# Mutating a nanobody against a Rikenella DUF4296 protein

The target was a DUF4296 domain-containing protein from Rikenella.

Target sequence: MTISFRKWFMLACAGIVSLSFTGCDDKNKEQNYLYTIGIEDYQYSSVGSGIDLFGPLTYLESLKIPSNLSVTSTNREDADAQAVARFDTEMAKIDADRLNTYSHYYFRYVLTSVERQQTIAQKEFGTK

Starting nanobody, numbered sequentially along the chain: EVQLVESGGGLVQAGGSLRLSCVASGITIKDGFLAWYRQPPGNERDWVATIFGGLPLYADSVKGRFTVSRDNAKNTLYLQMNSLEPEDTATYYCWDHRRDIWGQGTLVTVSS

All structures were computer models, and the effects on binding were predicted from them rather than measured.

## Step 1: G53N

Gly53, in the binder's CDR2 loop, had no stable contact with the target. Changing it to asparagine was predicted to weaken binding relative to the starting design, which remained the reference. The mutant could not be placed reliably on the target, so the cause was uncertain.

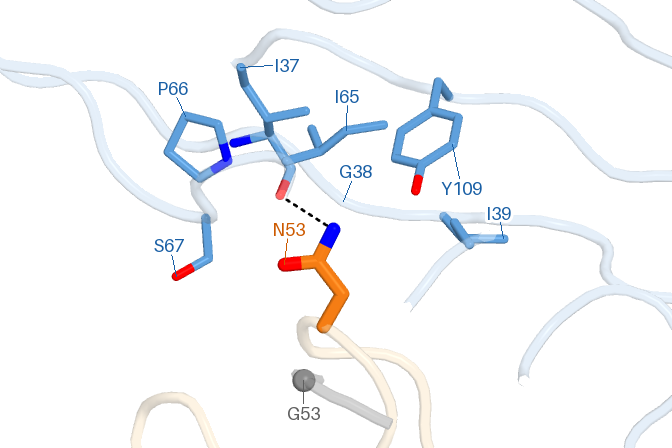
G53N, with the old side chain in gray, the new one in orange and target residues, including Ile37, Gly38 and Ile39, in blue. Dashes in these pictures mark polar contacts in a single prediction; the text goes by what most predictions agree on, which may be fewer bonds.

## Step 2: F33L

Phe33 of CDR1 lay against target Phe54, Leu57 and Glu61. Leucine here was predicted to strengthen binding greatly, and the mutant became the reference.

Leu33 kept those partners, and its backbone hydrogen-bonded to Glu61. Binder His97 also gained packing and a hydrogen bond with that glutamate. The smaller side chain probably allowed a closer fit, outweighing the loss of binder Arg98's salt bridge to Glu61 and the approach of the binder's like-charged Asp96.

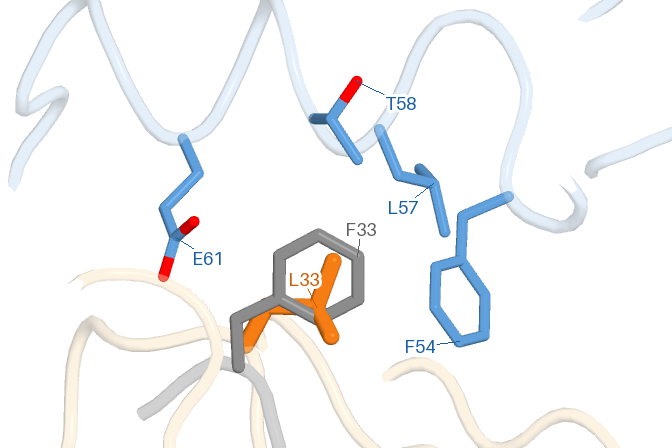
F33L beside target Phe54, Leu57, Thr58 and Glu61.

## Step 3: G54N

Asparagine replaced Gly54, a CDR2 residue with no lasting target contact. Predicted binding was essentially unchanged, and the mutation was not kept. Asn54 found no steady partner either, which likely explained the result.

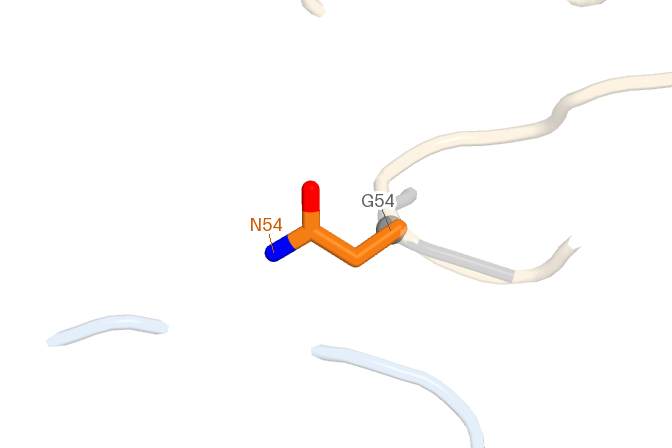
G54N, with no target residue near enough to be drawn.

## Step 4: T50P

Thr50 of CDR2 rested on target Phe54. A proline in its place was predicted to weaken binding severely, and the reference stood. No reliable bound arrangement emerged. Proline restricts the backbone and lacks an amide hydrogen, so it may have distorted the strand leading into the loop.

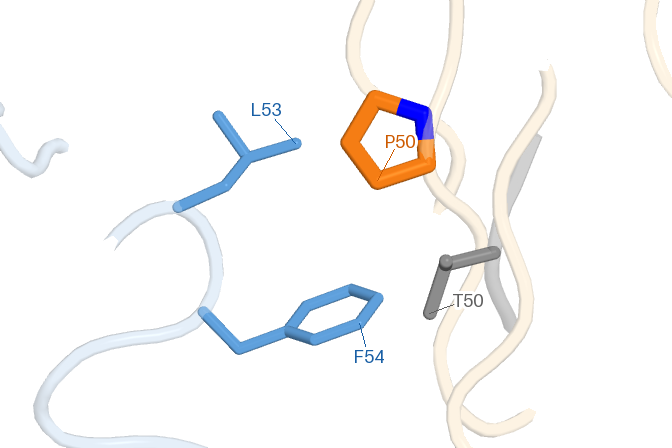
T50P near target Leu53 and Phe54.

## Step 5: G53N and G54N

Both CDR2 glycines became asparagine. In the reference, Gly53 only grazed target Gly38 and Ile39, while Gly54 had no regular partner. Together the mutations were predicted to strengthen binding, and both were carried forward.

Asn53 hydrogen-bonded to the backbone of target Ile37, while Asn54 bonded to that of Ile39 and packed against Gly38. Side-chain amides suit the exposed backbone of a strand. Since G54N alone had been neutral, Asn53 appeared necessary for the gain. Its different showing in step 1 could have reflected the absence of Asn54, Leu33 or both.

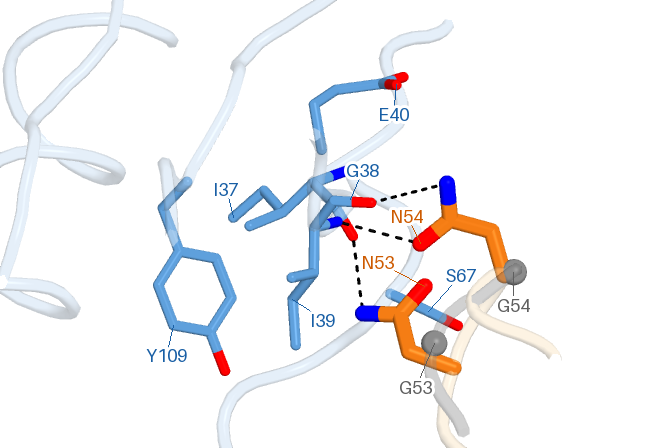
G53N and G54N with target residues including Ile37, Gly38 and Ile39.

## Step 6: R98S

Arg98 of CDR3, which leaned on target Glu61, was shortened to serine. This left predicted binding about the same, and arginine stayed. Ser98 hardly reached the glutamate, suggesting that the arginine's contact had contributed little.

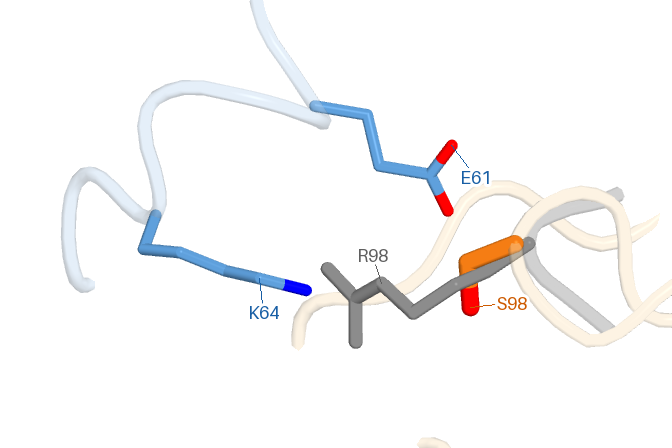
R98S near target Glu61 and Lys64.

## Step 7: L33F

Binder Leu33 touched target Phe54, Leu57, Thr58 and Glu61, with its backbone bonded to Glu61. Restoring phenylalanine was predicted to weaken binding sharply, so leucine was retained.

Phe33 lacked the Thr58 contact and the backbone hydrogen bond. Binder Arg98 regained its salt bridge, Asp96 no longer sat close to target Glu61, and His97 reached target Phe54. As in step 2, fit against the helix seemed to matter more than favorable charge pairing.

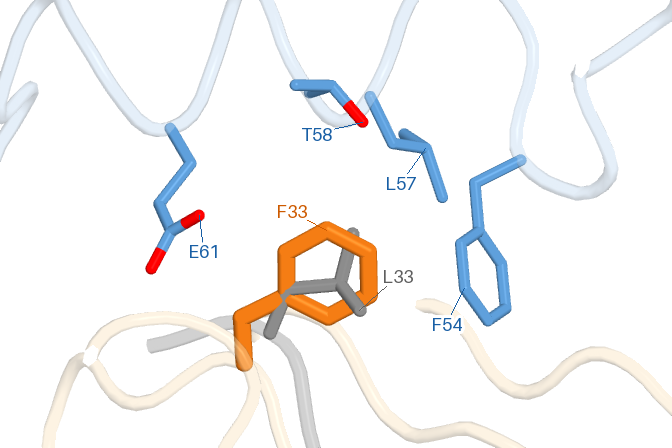
L33F facing target Phe54, Leu57, Thr58 and Glu61.

## Step 8: F52M

Phe52 of CDR2 spanned the target's strand residue Ile39 and its helix residues Leu57, Leu60 and Glu61. With methionine, binding was predicted to weaken, and the reference was kept. Met52 held the helix contacts but lost Ile39, perhaps because a slender chain could not fill the space as a ring did.

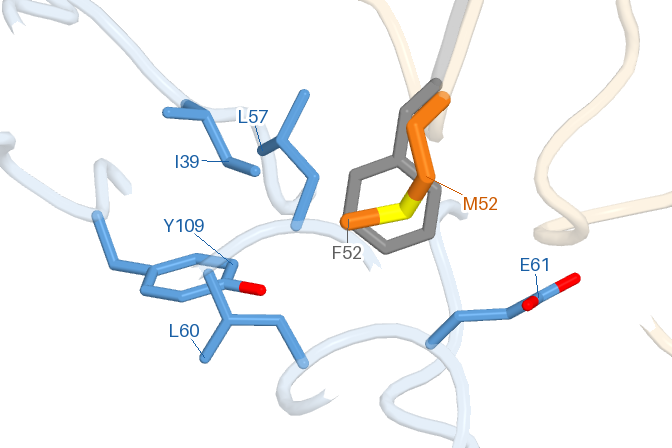
F52M among target Ile39, Leu57, Leu60, Glu61 and Tyr109.

## Step 9: L33M and F52L

This step changed binder Leu33, which touched target Phe54, Leu57, Thr58 and Glu61, and binder Phe52, which linked target Ile39 to the helix. The combination was predicted to weaken binding and was dropped.

Met33 preserved the backbone hydrogen bond to Glu61 but lost Thr58, while Leu52 lost Ile39 and Leu60. Reduced packing was a plausible cause, though this step could not divide the cost between the mutations.

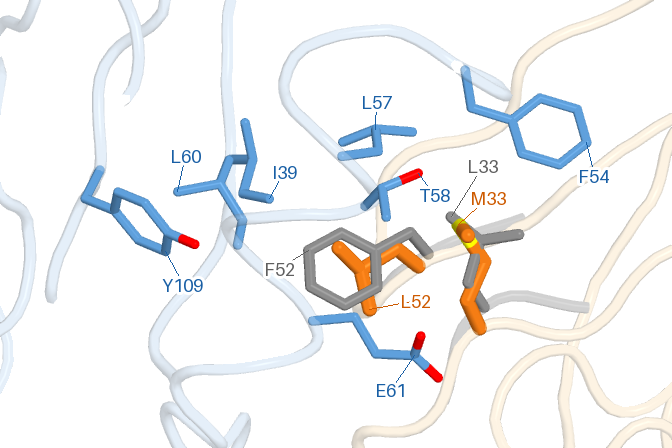
L33M and F52L with target residues including Ile39, Thr58, Leu60 and Glu61.

## Step 10: G32A

Gly32 of CDR1 just brushed target Glu61. Alanine was predicted neither to strengthen nor to weaken binding appreciably, so glycine remained. Ala32 made the same marginal contact, its methyl group apparently tolerated but of little use.

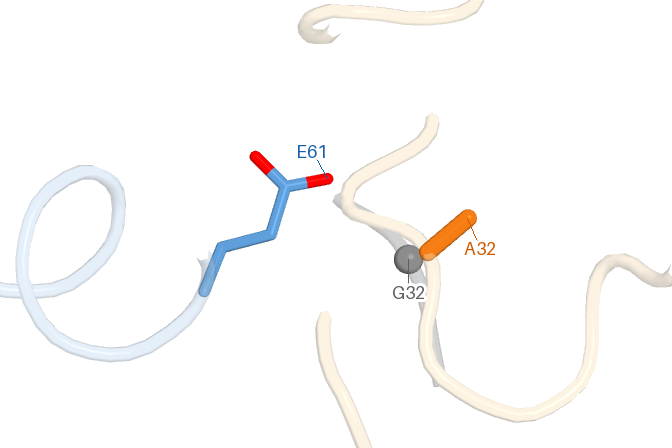
G32A next to target Glu61.

## Step 11: D31T

Asp31 of CDR1 hydrogen-bonded to both the side chain and the backbone of Ser67, in a target loop. Substituting threonine was predicted to weaken binding greatly, and aspartate was kept.

Thr31 scarcely met Ser67, and binder Asn53 and Asn54 lost their bonds to the target strand. A carboxylate can accept hydrogen bonds through either oxygen, and this anchor may also have helped hold CDR2 in position.

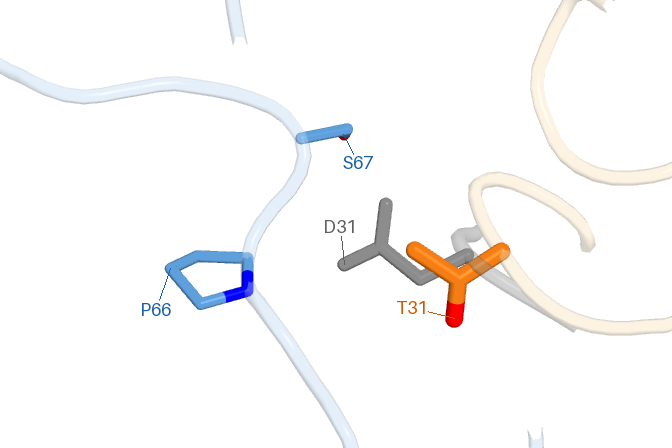
D31T beside target Pro66 and Ser67.

## Step 12: W95Y

Trp95 of CDR3 packed against target Phe54. The exchange for tyrosine was predicted to weaken binding and was not adopted. Tyr95 had no persistent target contact, probably because its smaller ring could not reach where the indole had.

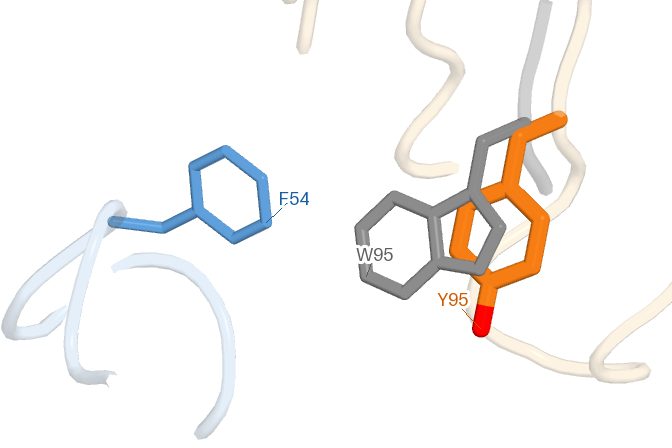
W95Y near target Phe54.

## Step 13: L33W

Tryptophan replaced binder Leu33, which sat against target Phe54 and the adjoining helix. Binding was predicted to weaken substantially, leaving the reference in place.

Trp33 touched the same residues but lacked the backbone bond to target Glu61. Elsewhere, binder Phe52 lost target Leu60, and binder Asp31 and Asn53 lost their bonds to the backbones of Ser67 and Ile37. A new bond from Asp31 to target Asn68 and the return of binder Arg98's salt bridge did not compensate. The bulky ring likely shifted the whole interface.

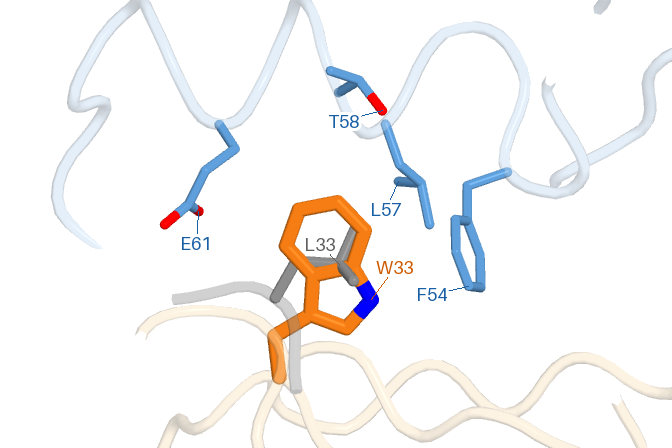
L33W with target Phe54, Leu57, Thr58 and Glu61.

## Step 14: L55V

Leu55 of CDR2 contacted target Tyr42 and Leu57. Trimming it to valine was predicted to strengthen binding, and this design became the reference.

Val55 kept both partners and added target Ile39. Binder Asn53 now packed against Gly38 and Ile39 and bonded to the Ile39 backbone, although Asn54 lost its packing with Gly38. The shorter side chain seemingly let the loop settle against the strand.

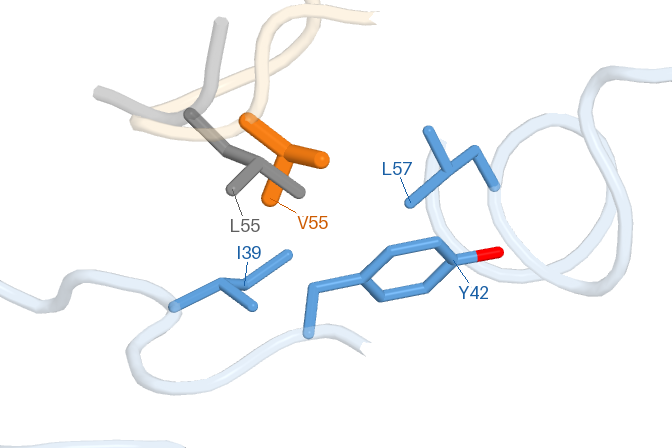
L55V among target Ile39, Tyr42 and Leu57.

## Step 15: F52Y

Binder Phe52, whose ring met target Ile39, Leu57, Leu60 and Glu61, gained a hydroxyl group. Predicted binding held about level, and phenylalanine stayed. Tyr52 retained the packing and added a hydrogen bond to the Leu60 backbone, whose benefit may have been offset by the cost of stripping water from the hydroxyl.

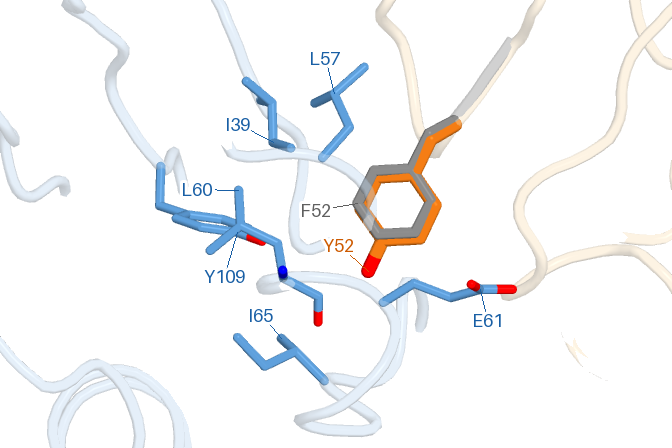
F52Y with target residues including Ile39, Leu57, Leu60 and Glu61.

## Step 16: L57F

The binder's Leu57, in CDR2, nestled against the target's Tyr42, Phe54 and Leu57. Phenylalanine was predicted to weaken binding markedly and was discarded. The ring lost target Phe54, and binder Asn53 lost its contacts with target Gly38 and Ile39. Extra bulk had probably displaced the loop.

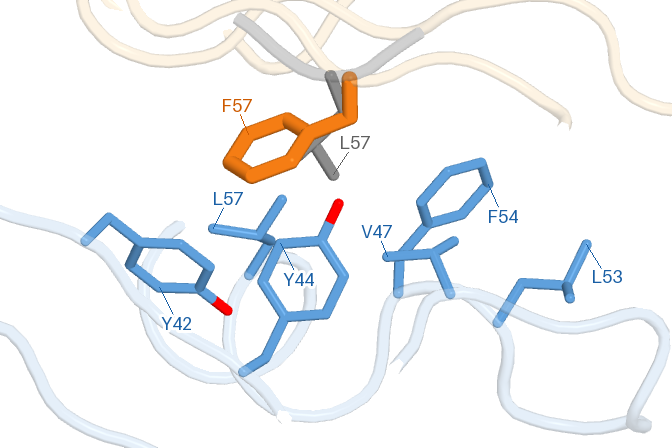
Binder mutation L57F with target residues including Tyr42, Phe54 and Leu57.

## Step 17: F52L

Binder Phe52, lying between target Ile39 and the helix, became leucine, this time without a second mutation. The change was predicted to weaken binding by a wide margin, so the reference stood.

Leu52 touched only target Leu57 and Glu61, and binder Asn53 lost its hold on Gly38 and Ile39. Phenylalanine and tyrosine had reached Ile39 whereas methionine and leucine had not, suggesting that spanning this gap required an aromatic ring.

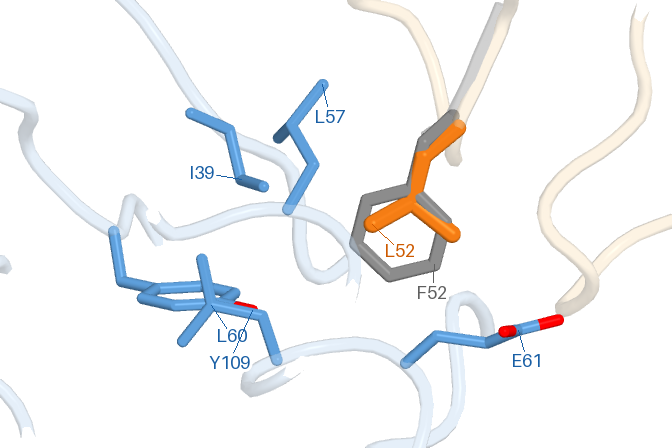
F52L among target Ile39, Leu57, Leu60, Glu61 and Tyr109.

## Step 18: V55M

Binder Val55 packed against target Ile39, Tyr42 and Leu57. Lengthening it to methionine was predicted to weaken binding greatly, and valine was kept. Met55 had the same partners, but binder Asn53 lost its packing and hydrogen bonding at target Gly38 and Ile39. Like leucine before it, the longer side chain apparently kept its neighbor from seating fully.

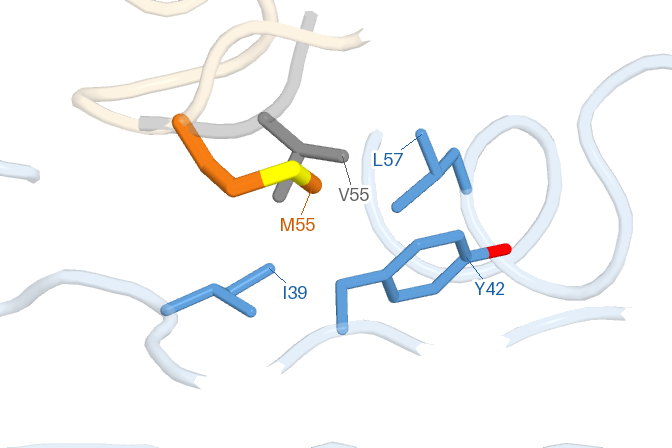
V55M beside target Ile39, Tyr42 and Leu57.

## The final design: F33L, G53N, G54N and L55V

The best design was the reference from step 14. Together its mutations were predicted to strengthen binding greatly over the start, and its interface was modelled with confidence.

Final sequence: EVQLVESGGGLVQAGGSLRLSCVASGITIKDGLLAWYRQPPGNERDWVATIFNNVPLYADSVKGRFTVSRDNAKNTLYLQMNSLEPEDTATYYCWDHRRDIWGQGTLVTVSS

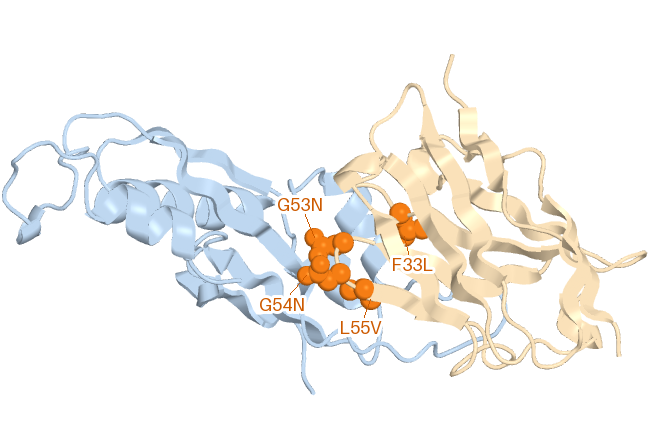
The final complex, with the target in pale blue, the binder in pale orange and the side chains that differ from the start as orange spheres.

## What this target wanted from a binder

The predictions favored closely fitted hydrophobic side chains around target Ile39, Tyr42, Phe54 and the helix from Leu57 to Glu61. On the binder, this meant leucine at 33 and 57, phenylalanine or tyrosine at 52, and a compact valine at 55. Binder Thr50 and Trp95 also covered target Phe54, as did framework Trp47, which was never varied.

Around this core, the models favored hydrogen bonds: binder Asp31 with target Ser67, the asparagines at 53 and 54 with the target strand's backbone, and binder His97 and the Leu33 backbone with target Glu61. Binder positions 32 and 98 tolerated the changes tried, and a salt bridge to Glu61 did not appear to make up for poor fit.

The binder changes to avoid, by these predictions, were aromatic bulk at 33 or 57, longer chains at 55, loss of the ring at 52, a smaller ring at 95, threonine at 31 and proline at 50. The favored side chains tended to fill their own space while leaving neighboring hydrogen bonds intact.